# Fitting a minibinder to a KTSC domain

How does a small protein hold a surface that is partly polar, partly aromatic and partly charged? This site on a KTSC domain-containing protein from Negativicutes combines a loop of serines and asparagine, a helix, and strands bearing aromatic rings, aliphatic side chains and an arginine. A binder has to cover the greasy parts while replacing the water it strips from the polar ones.

Target sequence: MELIKVTSSNVAAIGYENGIIEVHFHNGWAYQYPNCNQKIFNDFLNAPSKGQFVHQVLKGHNEVRIL

Starting minibinder, 84 residues: DDEDAADPNVDPDIEANFSPFSDIIADLAAVKAGGKMQASKGAKNFSASTLAKQVSRGVDFLEKNAPNSKKAKRLIARGRKLLQ

A model of the two together, with the target as the first chain:
Amino acid sequence: MELIKVTSSNVAAIGYENGIIEVHFHNGWAYQYPNCNQKIFNDFLNAPSKGQFVHQVLKGHNEVRIL
Amino acid sequence: DDEDAADPNVDPDIEANFSPFSDIIADLAAVKAGGKMQASKGAKNFSASTLAKQVSRGVDFLEKNAPNSKKAKRLIARGRKLLQ
Repeated sequence: MELIKVTSSNVAAIGYENGIIEVHFHNGWAYQYPNCNQKIFNDFLNAPSKGQFVHQVLKGHNEVRIL
Repeated sequence: DDEDAADPNVDPDIEANFSPFSDIIADLAAVKAGGKMQASKGAKNFSASTLAKQVSRGVDFLEKNAPNSKKAKRLIARGRKLLQ
């Protein structure tokens, strides 16, 4: 999955592939959020707070901690 | 000491780490007590060693980014106690 570096105090990079959003945090944690789509990912890219978007929108998508 | 959603001394972007950090701390505590990691559906199982590294990184991050947060200080203290 290709990751895009973002400007955020909490989120380092985000990526999307096949309905899965992957998020890498500056503290070295990484999560995958299934059951997403391109629109959700575009909204994530444009979100004013990437960390809050994860908490408010992506939390509860049966996420898997990969790191 | 109620569970207020916002801490005025914490960047809202950083504050979003509190719930995930609390979950990882709970997972480590459960594994160390001989239980199984409690995670959302489809969650990956991690060893106690890996969970300890995740907690240690979370502690370091919150100390740098939210040192004056009452909630962050409590999570840091819990994490450090488990890492002993």

All structures and outcomes here are computed predictions, untested by experiment.

In the starting model, the binder's second helix runs across the site, with D13 at the target's S8–N10 loop, F21 and I24 on target W29, and D27 paired with target R65. Binder F46, in a loop, and Q54, in the third helix, meet the target's R65–L67 strand. Each variant is made from, and compared with, the best design so far, which we call the incumbent.

## F46I

Q: F46I: keep or toss, binding-wise?

A: Toss; predicted binding is far worse. Binder F46 rests against target R65 and I66, whereas with isoleucine the binder cannot be placed reliably. A broad, flat ring probably covers this strand in a way that a smaller, branched side chain cannot.

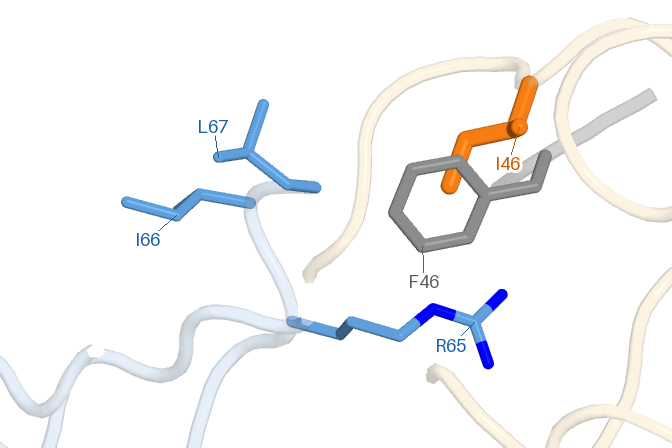
F46I beside target R65, I66 and L67, with the old side chain gray, the new one orange and target residues blue. Dashes in these pictures mark polar contacts in a single prediction; a bond that most other predictions lack is treated as absent in the text.

## P20M

Q: What does P20M do to binding?

A: It strengthens predicted binding. Proline in the binder's second helix only grazes target W29 and Y31, while methionine settles against target F25 and Y31. Its long, flexible side chain seems to fill aromatic space that proline leaves empty. Binder S40 also gains a hydrogen bond to target R65, and this variant becomes the incumbent.

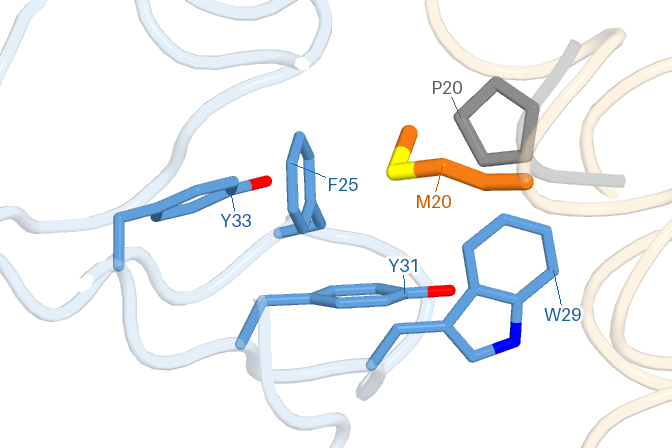
P20M among target F25, W29, Y31 and Y33.

## P12R

Q: Can you tell me whether P12R weakens or strengthens the binder's grip?

A: Neither; the modelled grip is essentially unchanged. Early in the second helix, proline's packing against target Q52 gives way to a hydrogen bond from the binder's backbone to that residue. Binder D13 and S19 gain hydrogen bonds to the target's K50 backbone and K59, respectively, without evident benefit. Proline stays.

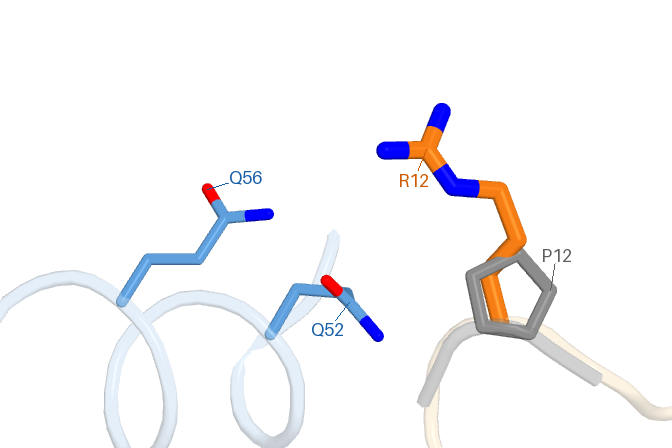
P12R near target Q52 and Q56.

## D27E

Q: Is D27E tolerated without loss of affinity?

A: Yes, with predicted affinity about the same. Either acid reaches from the second helix to form a salt bridge with target R65, suggesting that the pairing can accommodate an extra methylene. Binder S40 loses its hydrogen bond to that arginine, and the incumbent stands.

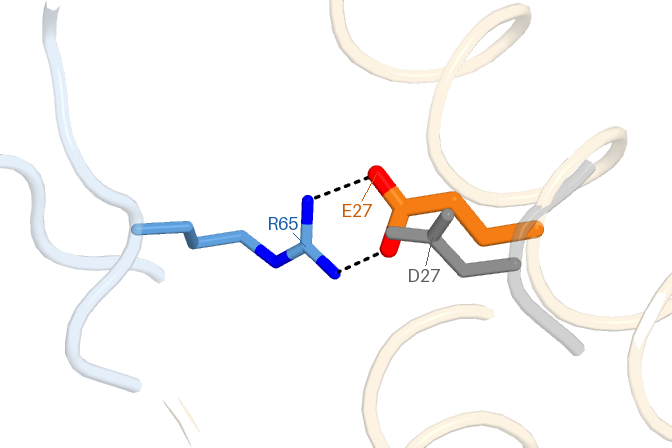
D27E beside target R65.

## M37S

Q: Consider M37S. Does it raise, lower or preserve binding?

A: It preserves computed binding. This binder loop methionine hardly reaches target R65, and serine makes no lasting contact, so there is presumably little to lose. Elsewhere, binder N17 gains a hydrogen bond to target N27, and binder G42 pairs backbones with target R65 as binder S40 lets go of it. We retain methionine.

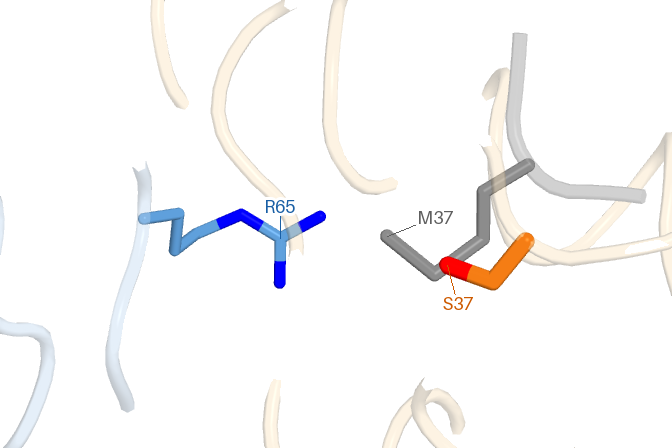
M37S near target R65.

## G42D

Q: Is G42D worth synthesizing if we want tighter binding?

A: Probably not; predicted binding looks unchanged. Glycine and aspartate in this binder loop both merely brush target V64. The added charge appears to find no partner, and the mutation is left behind.

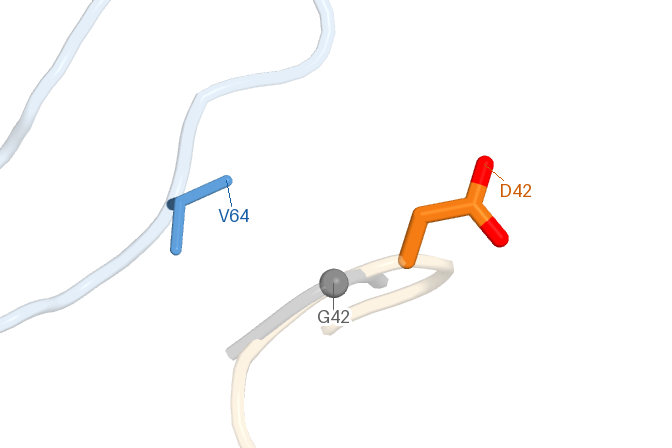
G42D near target V64.

## G42T

Q: G42T: do we keep it or toss it?

A: Either, as far as predicted binding goes. Where glycine skims target V64, threonine leans on target R65. Binder K41 now touches target V64, and binder K41 and A43 form backbone hydrogen bonds with the backbone of target R65. The contacts do not explain why this brings no gain. We continue with glycine.

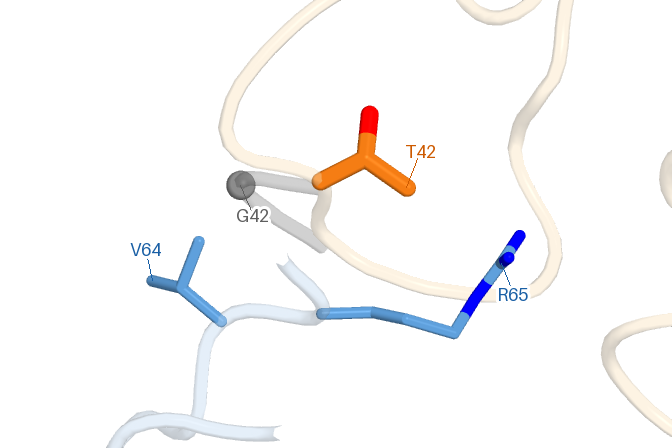
G42T with target V64 and R65, the old binder superimposed on the new pose.

## Q54W

Q: What does Q54W do to binding?

A: It weakens predicted binding. In the incumbent's third helix, Q54 touches target L67 and hydrogen-bonds through its backbone to target W29. Tryptophan keeps both and adds packing against target W29 and R65, but binder S40 loses target R65 and binder R57 loses target N27. The bulky ring may win its contacts at the expense of the surrounding fit, so glutamine stays.

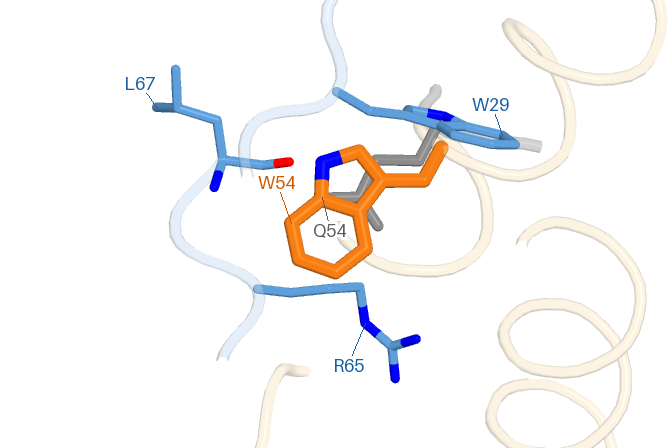
Q54W among target W29, R65 and L67.

## D13Y

Q: Would you say D13Y weakens or strengthens the grip?

A: It greatly weakens the predicted grip. The binder's D13 hydrogen-bonds to target S8, S9 and S49, and to the target backbone at S9, N10 and G51. With tyrosine, no dependable binding arrangement emerges. A compact carboxylate can accept hydrogen bonds from several directions, which a large ring with a distant hydroxyl probably cannot imitate. We discard the variant.

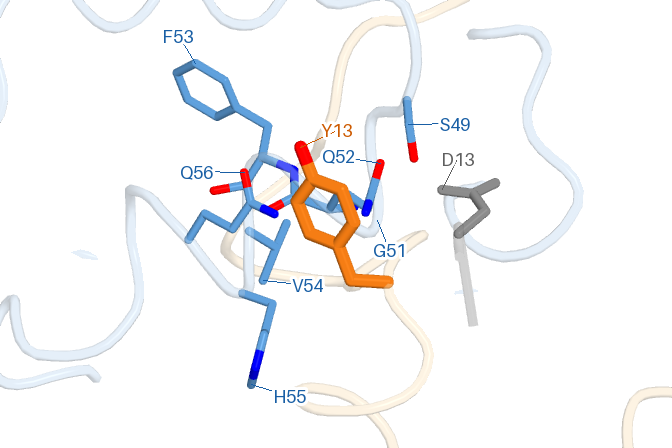
D13Y overlaid on the earlier design's pose, with target S49 and G51 through Q56.

## F21K

Q: Is F21K tolerated without loss of affinity?

A: No, predicted affinity falls sharply. Phenylalanine in the second helix lies against target W29, and the lysine variant has no convincing docked position. Although lysine can interact favorably with aromatic rings, here it likely puts a water-loving charge where a nonpolar surface is needed. The incumbent remains.

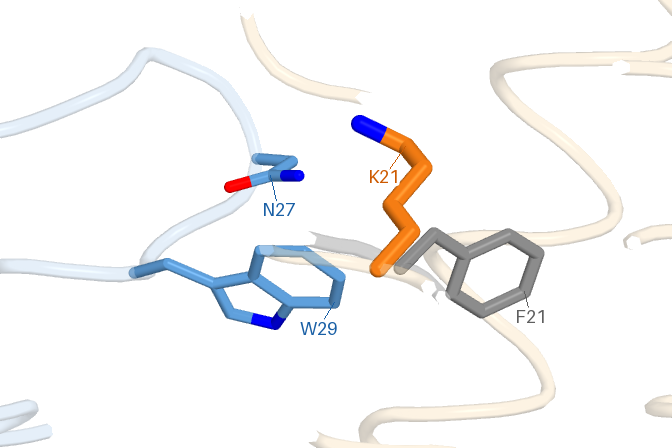
F21K beside target N27 and W29.

## Q54V

Q: Consider Q54V. Does it raise, lower or preserve binding?

A: It lowers predicted binding and is dropped. Glutamine's contacts with target W29 and L67 give way to a complex too uncertain to interpret. Valine's short reach or its weaker preference for helices could be responsible, but the contacts cannot tell us.

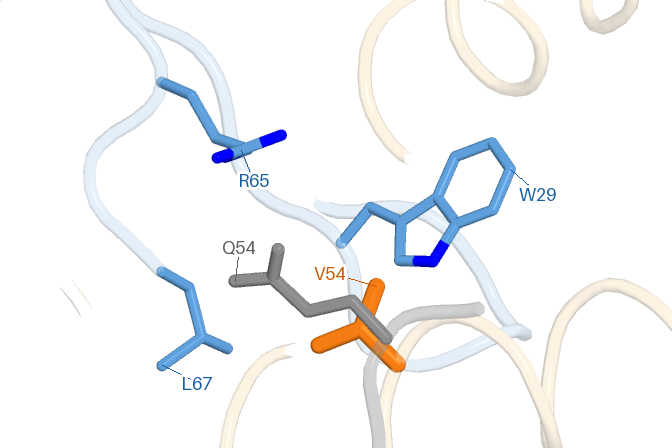
Q54V with target W29, R65 and L67.

## A43F

Q: Is A43F worth making in pursuit of tighter binding?

A: Probably not; computed binding hardly moves. Alanine in the binder's loop is only just in reach of target V64 and R65, while phenylalanine makes real contact with that valine. As at binder position 42, extra contact from this stretch seems to count for little. Alanine stays.

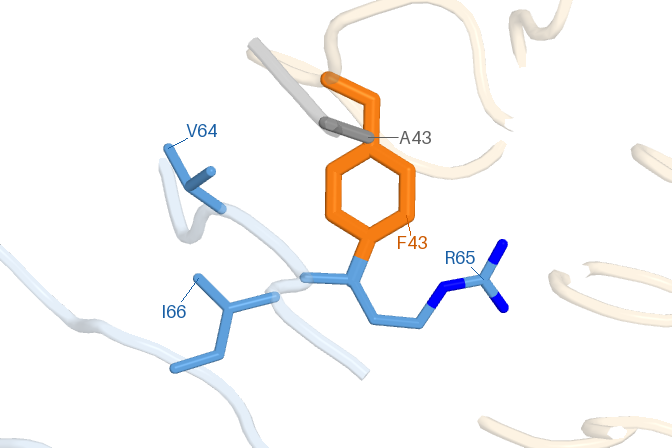
A43F near target V64, R65 and I66.

## D13L

Q: D13L: keep or toss?

A: Toss; predicted binding is much worse. Aspartate's web of hydrogen bonds is replaced by an uncertain placement of the whole binder. Leucine is far closer to aspartate in size than tyrosine is, so the two variants together point to loss of the carboxylate, more than bulk alone, as the likely problem.

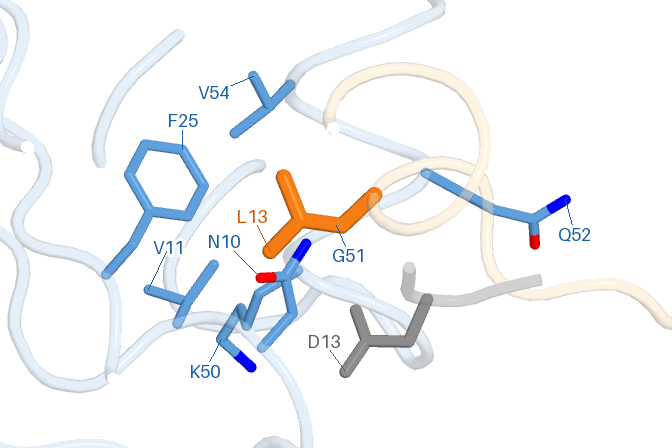
D13L overlaid on the earlier design's pose, with target residues including N10, F25, K50 and G51.

## A16P

Q: What does A16P do to binding?

A: It strengthens modelled binding. Alanine touches target G51 and H55; proline keeps both and also reaches target V54. Proline often disrupts helices, but this position is fairly early in the second helix, where the ring may be easier to accommodate. Binder E15 now meets target H55, and binder D13 gains a hydrogen bond to the target's K50 backbone, though binder S40 releases target R65. The incumbent is now A16P/P20M.

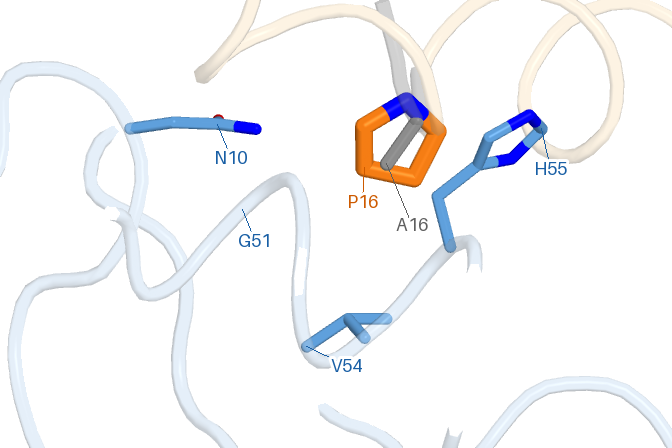
A16P beside target N10, G51, V54 and H55.

## F21L

Q: Can you advise me whether F21L weakens or strengthens the grip?

A: It strengthens the predicted grip. Leucine sits against target W29 just as phenylalanine does, and the hydrogen bond from binder S40 to target R65 returns. That bond comes and goes without tracking the outcomes, so it is a doubtful explanation. Taken with F21K, the result suggests a need for nonpolar character, with leucine perhaps fitting better than a ring. F21L joins the incumbent.

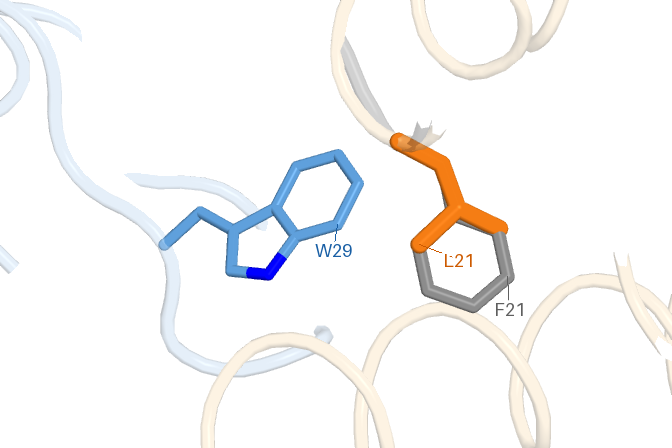
F21L beside target W29.

## Q54N

Q: Is Q54N tolerated without loss of affinity?

A: No, predicted affinity drops. In this incumbent, binder Q54 hydrogen-bonds to target R65 and lies against target R65 and L67. Asparagine keeps the backbone bond to target W29 and touches that residue, but gives up the other contacts. The salt bridge from binder D27 to target R65 also goes, as does the contact of binder K44 with target I66. The amide is probably a methylene too short, and we keep glutamine.

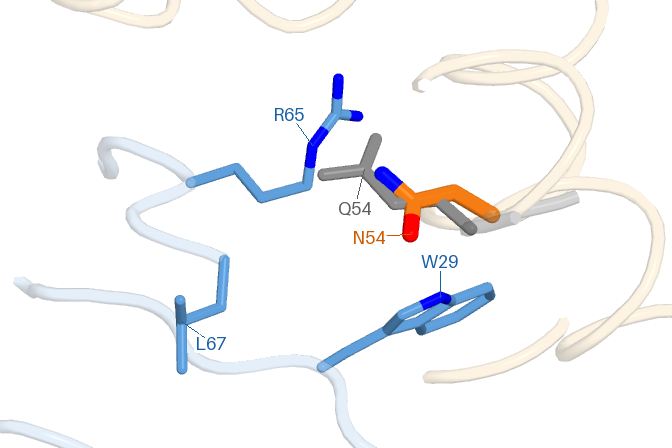
Q54N among target W29, R65 and L67.

## E15L

Q: Consider E15L. Does it raise, lower or preserve binding?

A: It raises predicted binding. Both glutamate and leucine reach from the second helix to target H55, so the contacts alone do not explain the gain. Leucine may cover the histidine ring without the cost of pulling water off a carboxylate. The mutation is carried forward.

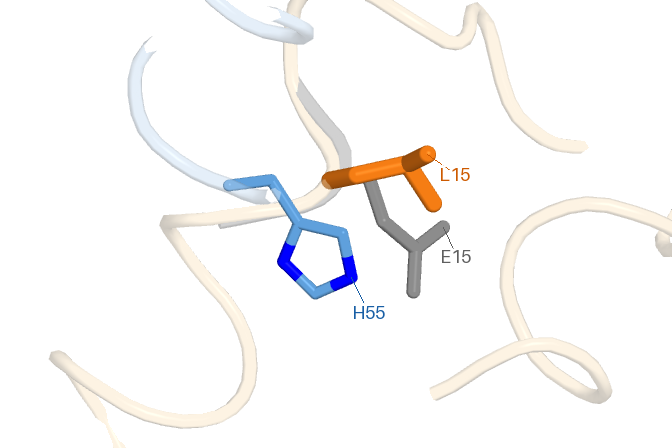
E15L beside target H55.

## E15L/A16P/P20M/F21L

The best design overall carries these four mutations, all in the second helix. Its predicted binding is far better than that of the starting design, and its interface is modelled with confidence.

Final sequence: DDEDAADPNVDPDILPNFSMLSDIIADLAAVKAGGKMQASKGAKNFSASTLAKQVSRGVDFLEKNAPNSKKAKRLIARGRKLLQ

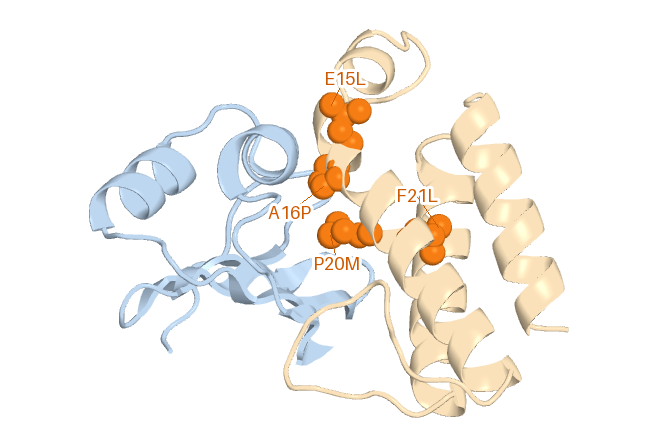
The whole final complex, with the target pale blue, the binder pale orange and the side chains of E15L/A16P/P20M/F21L as orange spheres.

What, then, does this target want from a binder? The predictions favor aspartate at binder position 13, hydrogen-bonded among target S8, S9, S49 and the nearby backbone. Beyond it they favor a run of nonpolar side chains: leucine at 15 on target H55, proline at 16 against target G51, V54 and H55, methionine at 20 among target F25, W29 and Y31, and leucine at 21 on target W29.

Along the target's R65–L67 strand, they favor phenylalanine at binder position 46 and glutamine at 54, which outperforms the larger and smaller replacements tried. Either acid at binder position 27 serves to pair with target R65. The mutations tried at binder positions 12, 37, 42 and 43 make little predicted difference, even when they add contacts. The changes to avoid most, by these predictions, are a greasy or aromatic residue in place of the binder's D13, a charged lysine at 21, and isoleucine in place of the ring at 46.